Interviewer: The target is an HtaA domain-containing protein from Citricoccus, possibly just one domain of it: MTTTQIGLLWGVHARFRGYLERLEDGRIEVSDGALIDPDQRIFFPAMAEEPGCFAGAVHFTGHHGMLALTLARPQLMDGLLTVEDPFPDSVPGARLDVVVVRETDGTTTLTEAGADLFLGTYAPGMSFDPVTVTCGGNG

The starting design is an 80-residue minibinder: MTLTITLNEEYENEGKKYRLVTLTFTDDETGFVATMEMWIEIDDDDDDDDVDAIKKKLKKDRGYKYFLARFNERVEELKN

The two are predicted to dock like this:
């Protein structure tokens, strides 16, 4: 019997994950309670008593330190998925809009701010992986 | 440092046009090279953007500034 845990399940972007997996020094690592499932999707645990807020972080690194990207503490509110703004020029507590989420099926498209997060690799309006609020976890 | 910009395909979303560019950074002293690709918004008034217009837009781009800062850090490590 496994412990059931509510959270946000998101693969971020399959092509981006595939790119990192092919790098000699590419790494995808999680912290603060996030988990990676066998299909390479990231599970962010729901925060107690805060609807739409999730704990955890995923860290993408590679290219001898030229690539270092963090998605932390996502929030899904009103069809918008945000994360803590990871850029050095952000103020404490700032959020960054990553993707617009269609609530009927969880499909996502990249926002203009989200494009900055991925260093312009993907244009605004491009599809990212779908999101699901689900029961998950390793037991 | 030398920045080489290669112009690639276009993309349009919600009336805005974007140019895919390849940016190649070369440090002349150490020979260190790094590349990135990025989509840059371009003006509707031009059929093709020129490199100088793209360079001006890059100076305001958060991703570009972050990548350039990391490039300079790696170059300084190689000099020491």
């Amino acid at each position: 019997m496994t412990t059931t845990q509510i959270g946000l399940l998101w693969g971020v972007h399959a092509r981006f994950r595939g790119y990192l997996e092919r790098l000699e020094d590419g790494r995808i690592e999680v912290s603060d309670g996030a988990l990676i499932d066998p299909d390479q999707r990231i599970f962010f645990p729901a925060m107690a008593e805060e609807p739409g807020c999730f704990a955890g972080a995923v860290h993408f690194t590679g290219h001898h330190g030229m690539l270092a990207l963090t998605l932390a503490r996502p929030q899904l509110m009103d069809g918008l998925l945000t994360v803590e703004d990871p850029f050095p020029d952000s103020v404490p507590g700032a959020r960054l809009d990553v993707v617009v989420v269609r609530e009927t099926d969880g499909t996502t498209t990249l926002t203009e701010a989200g494009a900055d997060l991925f260093l312009g690799t993907y244009a605004p309006g491009m599809s990212f992986d779908p999101v699901t609020v689900t029961c998950g976890g390793n037991g | 440092m030398t920045l080489t910009i290669t112009l690639n395909e276009e993309y349009e979303n919600e009336g805005k046009k974007y140019r895919l560019v390849t940016l190649t950074f070369t440090d002349d002293e150490t020979g260190f090279v790094a590349t990135m690709e990025m989509w840059i918004e371009i003006d509707d008034d031009d059929d093709d953007d020129d490199v100088d217009a793209i360079k001006k837009k890059l100076k305001k781009d958060r991703g570009y500034k972050y990548f350039l800062a990391r490039f300079n850090e790696r170059v300084e490590e190689l000099k020491n």

Where do they meet?

Designer: Mostly on target loops, around His63 to Met66, Phe87 to Asp89, and Leu119 to Met126. The binder approaches with its strands and second helix. All the structures and binding changes here are computed predictions, with no measurement behind them. We compare each variant with the template, the best design so far.

Interviewer: What happens with Lys16Leu/Met38Tyr/Arg70Ile in the binder?

Designer: Predicted binding is weaker, so the template stays. In the starting binder, Lys16 forms a salt bridge with target Glu112, Met38 touches target Gly120, and Arg70 hydrogen-bonds to the backbone of target Gly65. The variant has no reliable placement, and no single substitution can be blamed.

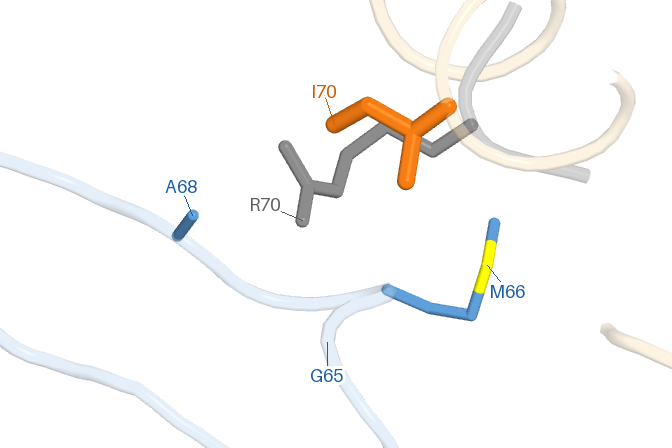
Arg70Ile near target Gly65, Met66 and Ala68, with the old side chain gray, the new one orange and target residues blue. Each close-up shows one of several predicted models, with close polar atoms joined by dashes; the text counts only contacts that most of the models share.

Interviewer: And Arg74Tyr, on the second helix?

Designer: It is expected to enhance affinity, and becomes the template. The arginine only grazes target residues 64 to 66, whereas tyrosine rests against target His64, as binder Phe32 now does too. A flat ring probably suits that histidine better than a flexible, charged chain.

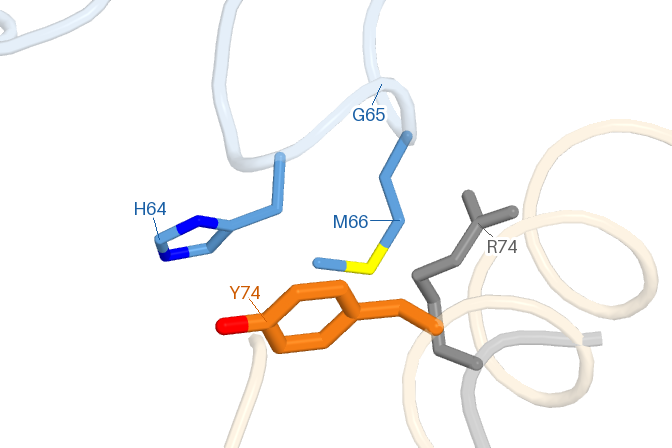
Arg74Tyr beside target His64, Gly65 and Met66.

Interviewer: What about Arg70Gln by itself?

Designer: Predicted affinity is essentially unchanged, and we keep arginine. Glutamine preserves the contacts with target Gly65 and Met66, suggesting that the charge is dispensable here. Binder Tyr66 shifts its backbone hydrogen-bond partner from target Ala68 to Gly65 and leaves target Phe87.

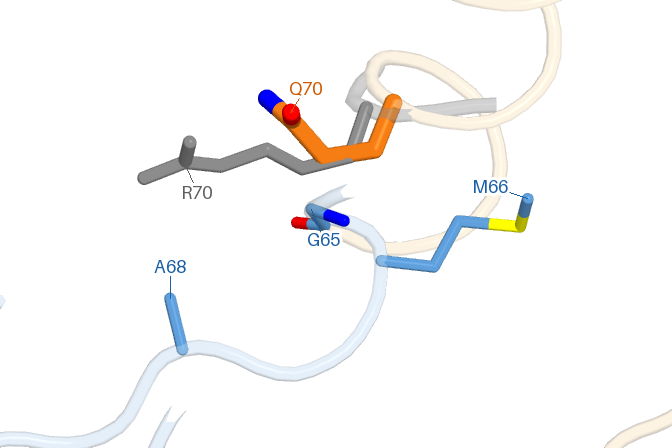
Arg70Gln near target Gly65, Met66 and Ala68.

Interviewer: What does Tyr66Ile do on that helix?

Designer: It is predicted to strengthen binding, and is carried forward. Isoleucine retains the contacts with target Phe87 and Leu119, giving up target Pro88 and the hydrogen bond to target Ala68. Binder Arg70 now bonds to the backbone of target Met66 and Ala68, perhaps because the smaller neighbor leaves room. Binder Asp61 also escapes the like charge of target Asp116, though binder Arg62 loses its salt bridge to target Asp85.

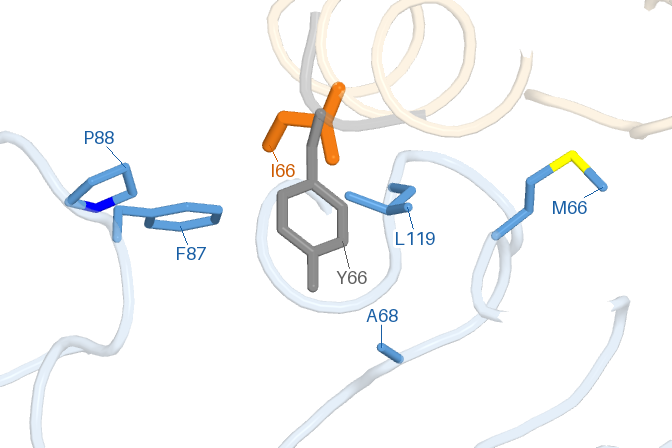
Tyr66Ile with target Met66, Ala68, Phe87, Pro88 and Leu119.

Interviewer: How does Phe32Gln fare, on the third strand?

Designer: It is expected to be a weaker binder, so phenylalanine stays. The ring lies against target His64 and Met66, while polar glutamine finds no lasting contact. Binder Tyr74 also loses the hydrogen bond it makes to His64 in the template.

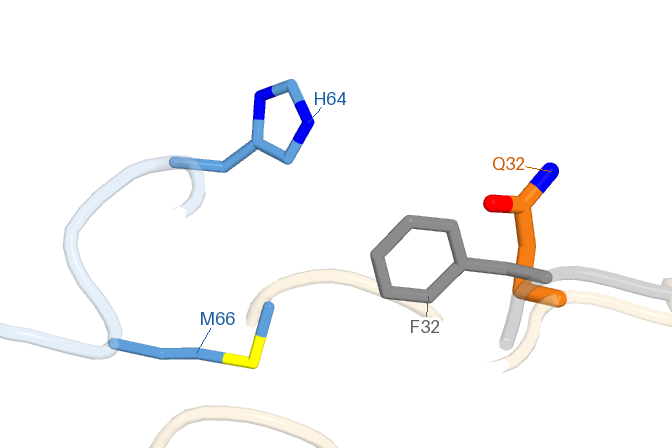
Phe32Gln beside target His64 and Met66.

Interviewer: Further along that strand, Trp39Ser?

Designer: Predicted affinity decreases sharply, and the template stands. Binder Trp39 pairs backbone to backbone with target Gly120, hydrogen-bonds to the backbone of target Thr121, and covers target Tyr122, Ala123 and Met126. With serine there is no dependable binding arrangement, so this template seems to rely on that broad ring.

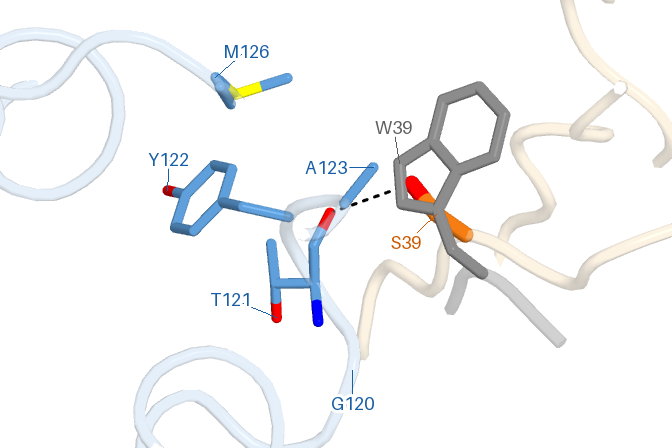
Trp39Ser with target Gly120, Thr121, Tyr122, Ala123 and Met126.

Interviewer: Back on the helix, Ile66Leu?

Designer: Predicted binding is about the same, and isoleucine remains. Leucine holds on to target Phe87 and trades target Leu119 for Pro88. The salt bridge from binder Arg62 to target Asp85 returns, but so does the repulsion between binder Asp61 and target Asp116. Either aliphatic shape appears acceptable.

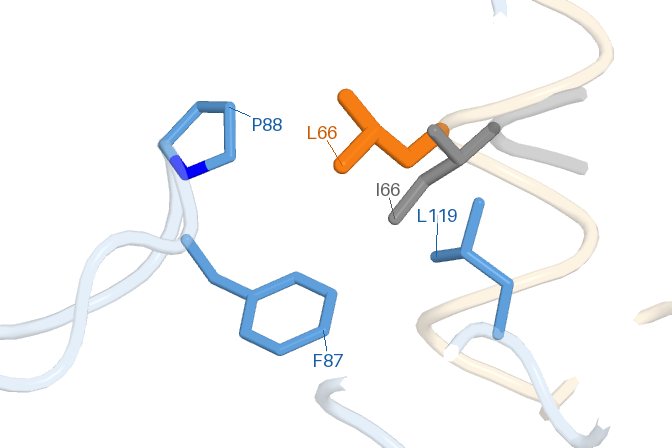
Ile66Leu near target Phe87, Pro88 and Leu119.

Interviewer: What comes of Glu37Gln/Gly63Trp/Tyr74His?

Designer: The set is expected to reduce affinity greatly, and is dropped. Binder Gln37, like the glutamate, only skims the target. Where binder Gly63 just brushes target Leu119, tryptophan reaches target Phe87, Asp116, Leu117 and Leu119, and bonds to the Asp116 backbone. However, binder Ile66 loses Leu119, and binder His74 touches target His64 without tyrosine's hydrogen bond. Crowding may contribute, but the effects can't be separated.

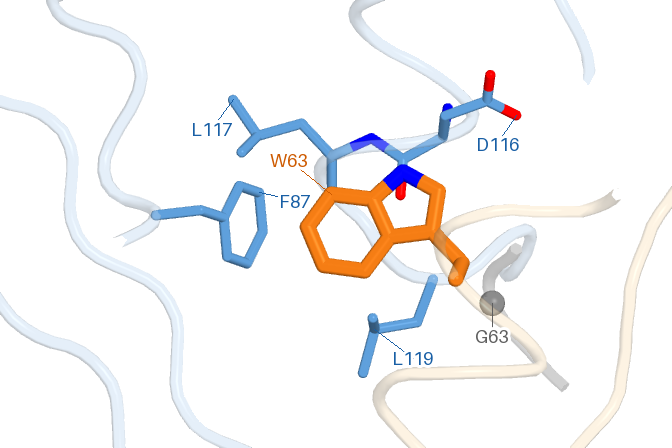
Gly63Trp among target Phe87, Asp116, Leu117 and Leu119.

Interviewer: And Trp39Ile?

Designer: Predicted binding is much weaker, with no trustworthy docking, so tryptophan stays. Isoleucine is hydrophobic, but presumably cannot span target Tyr122, Ala123 and Met126 as the ring does in this template.

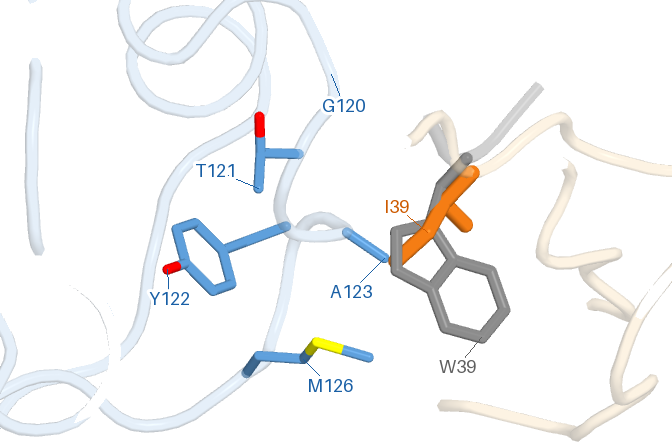
Trp39Ile, laid onto the earlier design's pose, with target Gly120 to Ala123 and Met126.

Interviewer: What about Phe32Leu?

Designer: Predicted affinity decreases, and we keep phenylalanine. Like glutamine, leucine fails to stay in touch with target His64 and Met66. This suggests that the position needs the ring's reach or shape as well as a nonpolar surface.

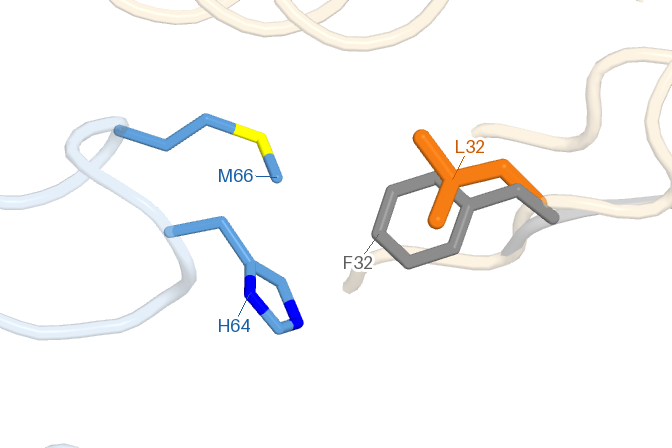
Phe32Leu next to target His64 and Met66.

Interviewer: How does Arg70Trp compare?

Designer: It is predicted to weaken binding, so arginine remains. Tryptophan still touches target Met66 but forfeits the hydrogen bonds to the Met66 and Ala68 backbone. Binder Phe32 and Ala34 lose Met66, and Phe32 loses target His64. Since glutamine was tolerated earlier, the trouble may be rigid bulk displacing neighbors.

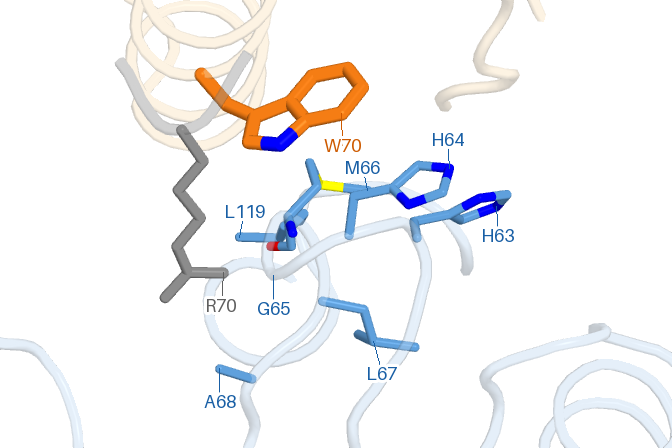
Arg70Trp with target His63 to Ala68 and Leu119.

Interviewer: And Trp39Leu/Gly63Pro/Tyr74Phe?

Designer: That is expected to be a far weaker binder, and is set aside. Its position on the target is uncertain. It removes the binder's Trp39 ring and the Tyr74 hydroxyl that can bond to target His64, and puts proline in a helix. Any of these could matter.

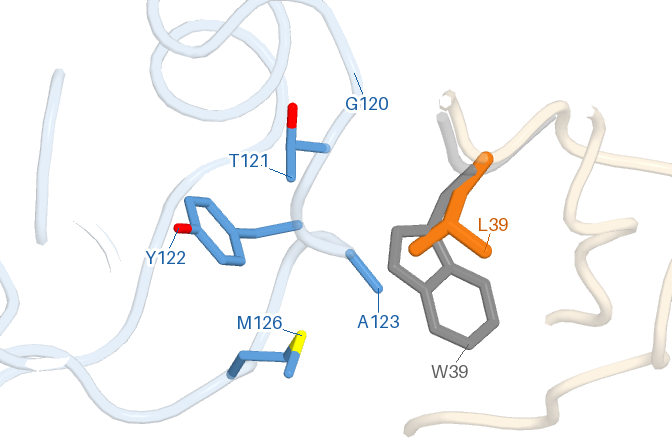
Trp39Leu near target Gly120 to Ala123 and Met126.

Interviewer: What happens with Asn13Val/Glu37Phe/Trp39Ser?

Designer: Predicted affinity increases, and this becomes the template. Binder Asn13 hydrogen-bonds to the backbone of target Pro124, whereas valine nestles against target Ala123, Gly125 and Met126. Binder Phe37, replacing a glutamate that hardly engages, meets target Tyr19 and makes a backbone hydrogen bond to target Thr121. Binder Ser39 keeps the bonds to target Gly120 and Thr121. Binder Thr35 gains a backbone bond to target His63, while binder Lys16 loses its salt bridge to target Glu112.

Trp39Ser alone is predicted to weaken binding badly, so context matters. Valine and phenylalanine plausibly make up for the lost ring, though neither is tested separately.

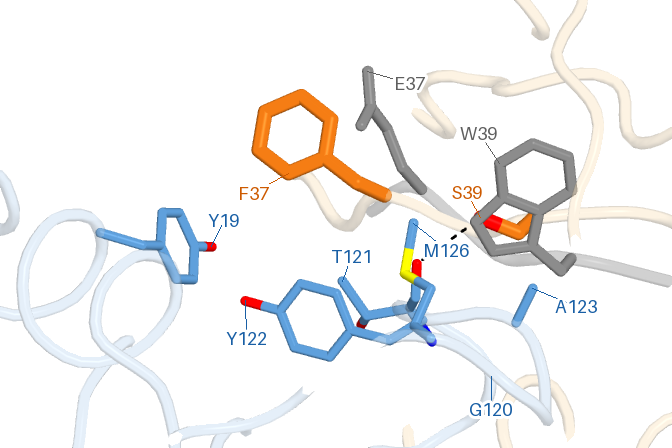
Trp39Ser and Glu37Phe with target Tyr19, Gly120 to Ala123, and Met126.

Interviewer: What does Arg62Glu do?

Designer: It is expected to reduce affinity substantially, and arginine stays. Binder Arg62 lies along target Phe87 and forms a salt bridge with target Asp89. Glutamate holds neither, and is probably repelled by this acidic patch, which includes target Asp116. Binder Val13 also loses target Met126.

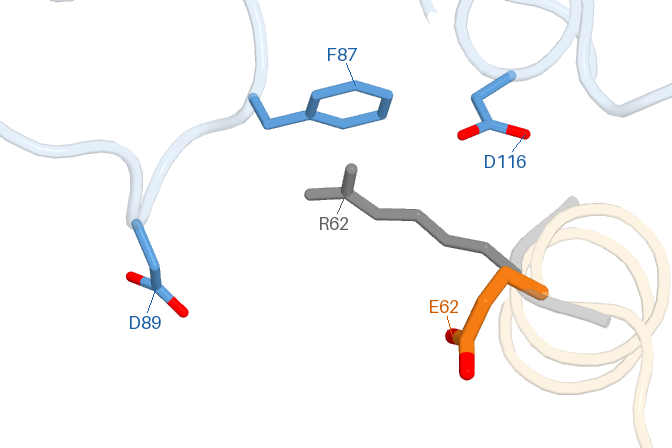
Arg62Glu near target Phe87, Asp89 and Asp116.

Interviewer: And Glu14Ile, in a binder loop?

Designer: Predicted binding hardly changes, so the template is kept. Isoleucine sits against target Gly125, which glutamate only grazes, but this peripheral contact seems to add little.

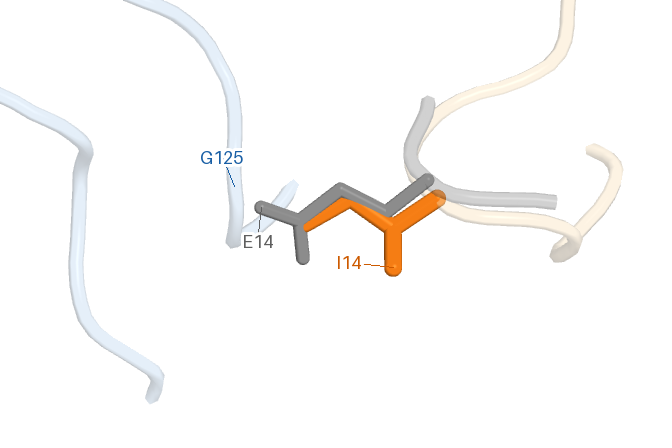
Glu14Ile beside target Gly125.

Interviewer: What about Ala34Gly/Thr35Ile/Glu77Lys?

Designer: Predicted binding is stronger, and all three are carried forward. Binder position 34 gives up target Met66 and just skims target His63. Binder Ile35 keeps threonine's backbone bond to His63, and binder position 77 has no persistent contact either way. Binder Phe67 newly reaches His63, possibly using room left by glycine, but the contacts don't clearly explain the gain or single out a substitution.

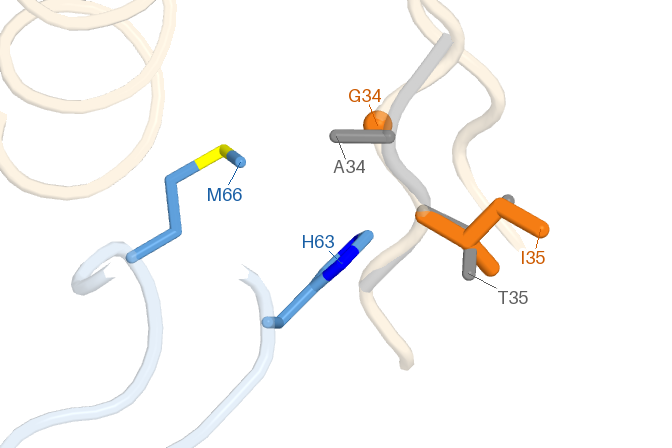
Thr35Ile and Ala34Gly near target His63 and Met66.

Interviewer: Which design comes out best overall?

Designer: That last template, which is expected to be a much stronger binder than the start and has a confidently predicted interface: MTLTITLNEEYEVEGKKYRLVTLTFTDDETGFVGIMFMSIEIDDDDDDDDVDAIKKKLKKDRGYKIFLARFNEYVEKLKN

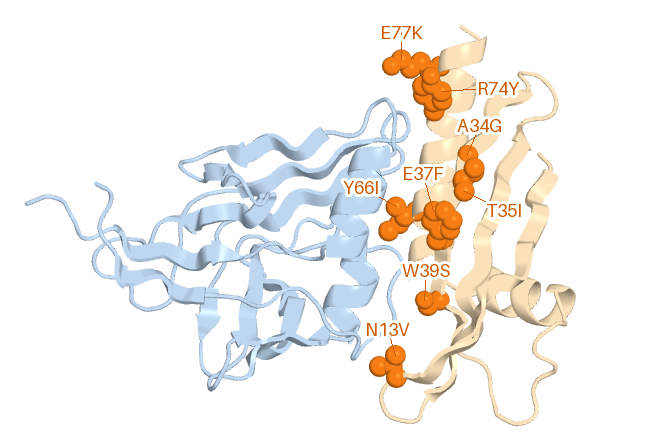
The whole final complex, target pale blue and binder pale orange, with side chains that differ from the start as orange spheres.

Interviewer: So what does this target want from a binder?

Designer: The predictions favor a strand that hydrogen-bonds along the target's loops, through binder Ile35 to target His63 and binder Phe37 and Ser39 to target Gly120 and Thr121. Nonpolar side chains flank it: Phe37 meets target Tyr19, and binder Tyr11, Val13 and Tyr18 cover target Ala123 to Met126.

Around target His63, His64 and Met66 they favor aromatic rings, namely binder Phe32, Phe67, Phe71 and Tyr74, the last adding a hydrogen bond. Binder position 66 suits isoleucine or leucine against target Phe87, position 70 a flexible polar chain, and position 62 arginine facing target Asp89 and Asp116.

In the binder, they argue against a negative charge at 62, tryptophan at 70, glutamine or leucine at 32, and removing Trp39 without adding nonpolar contact nearby.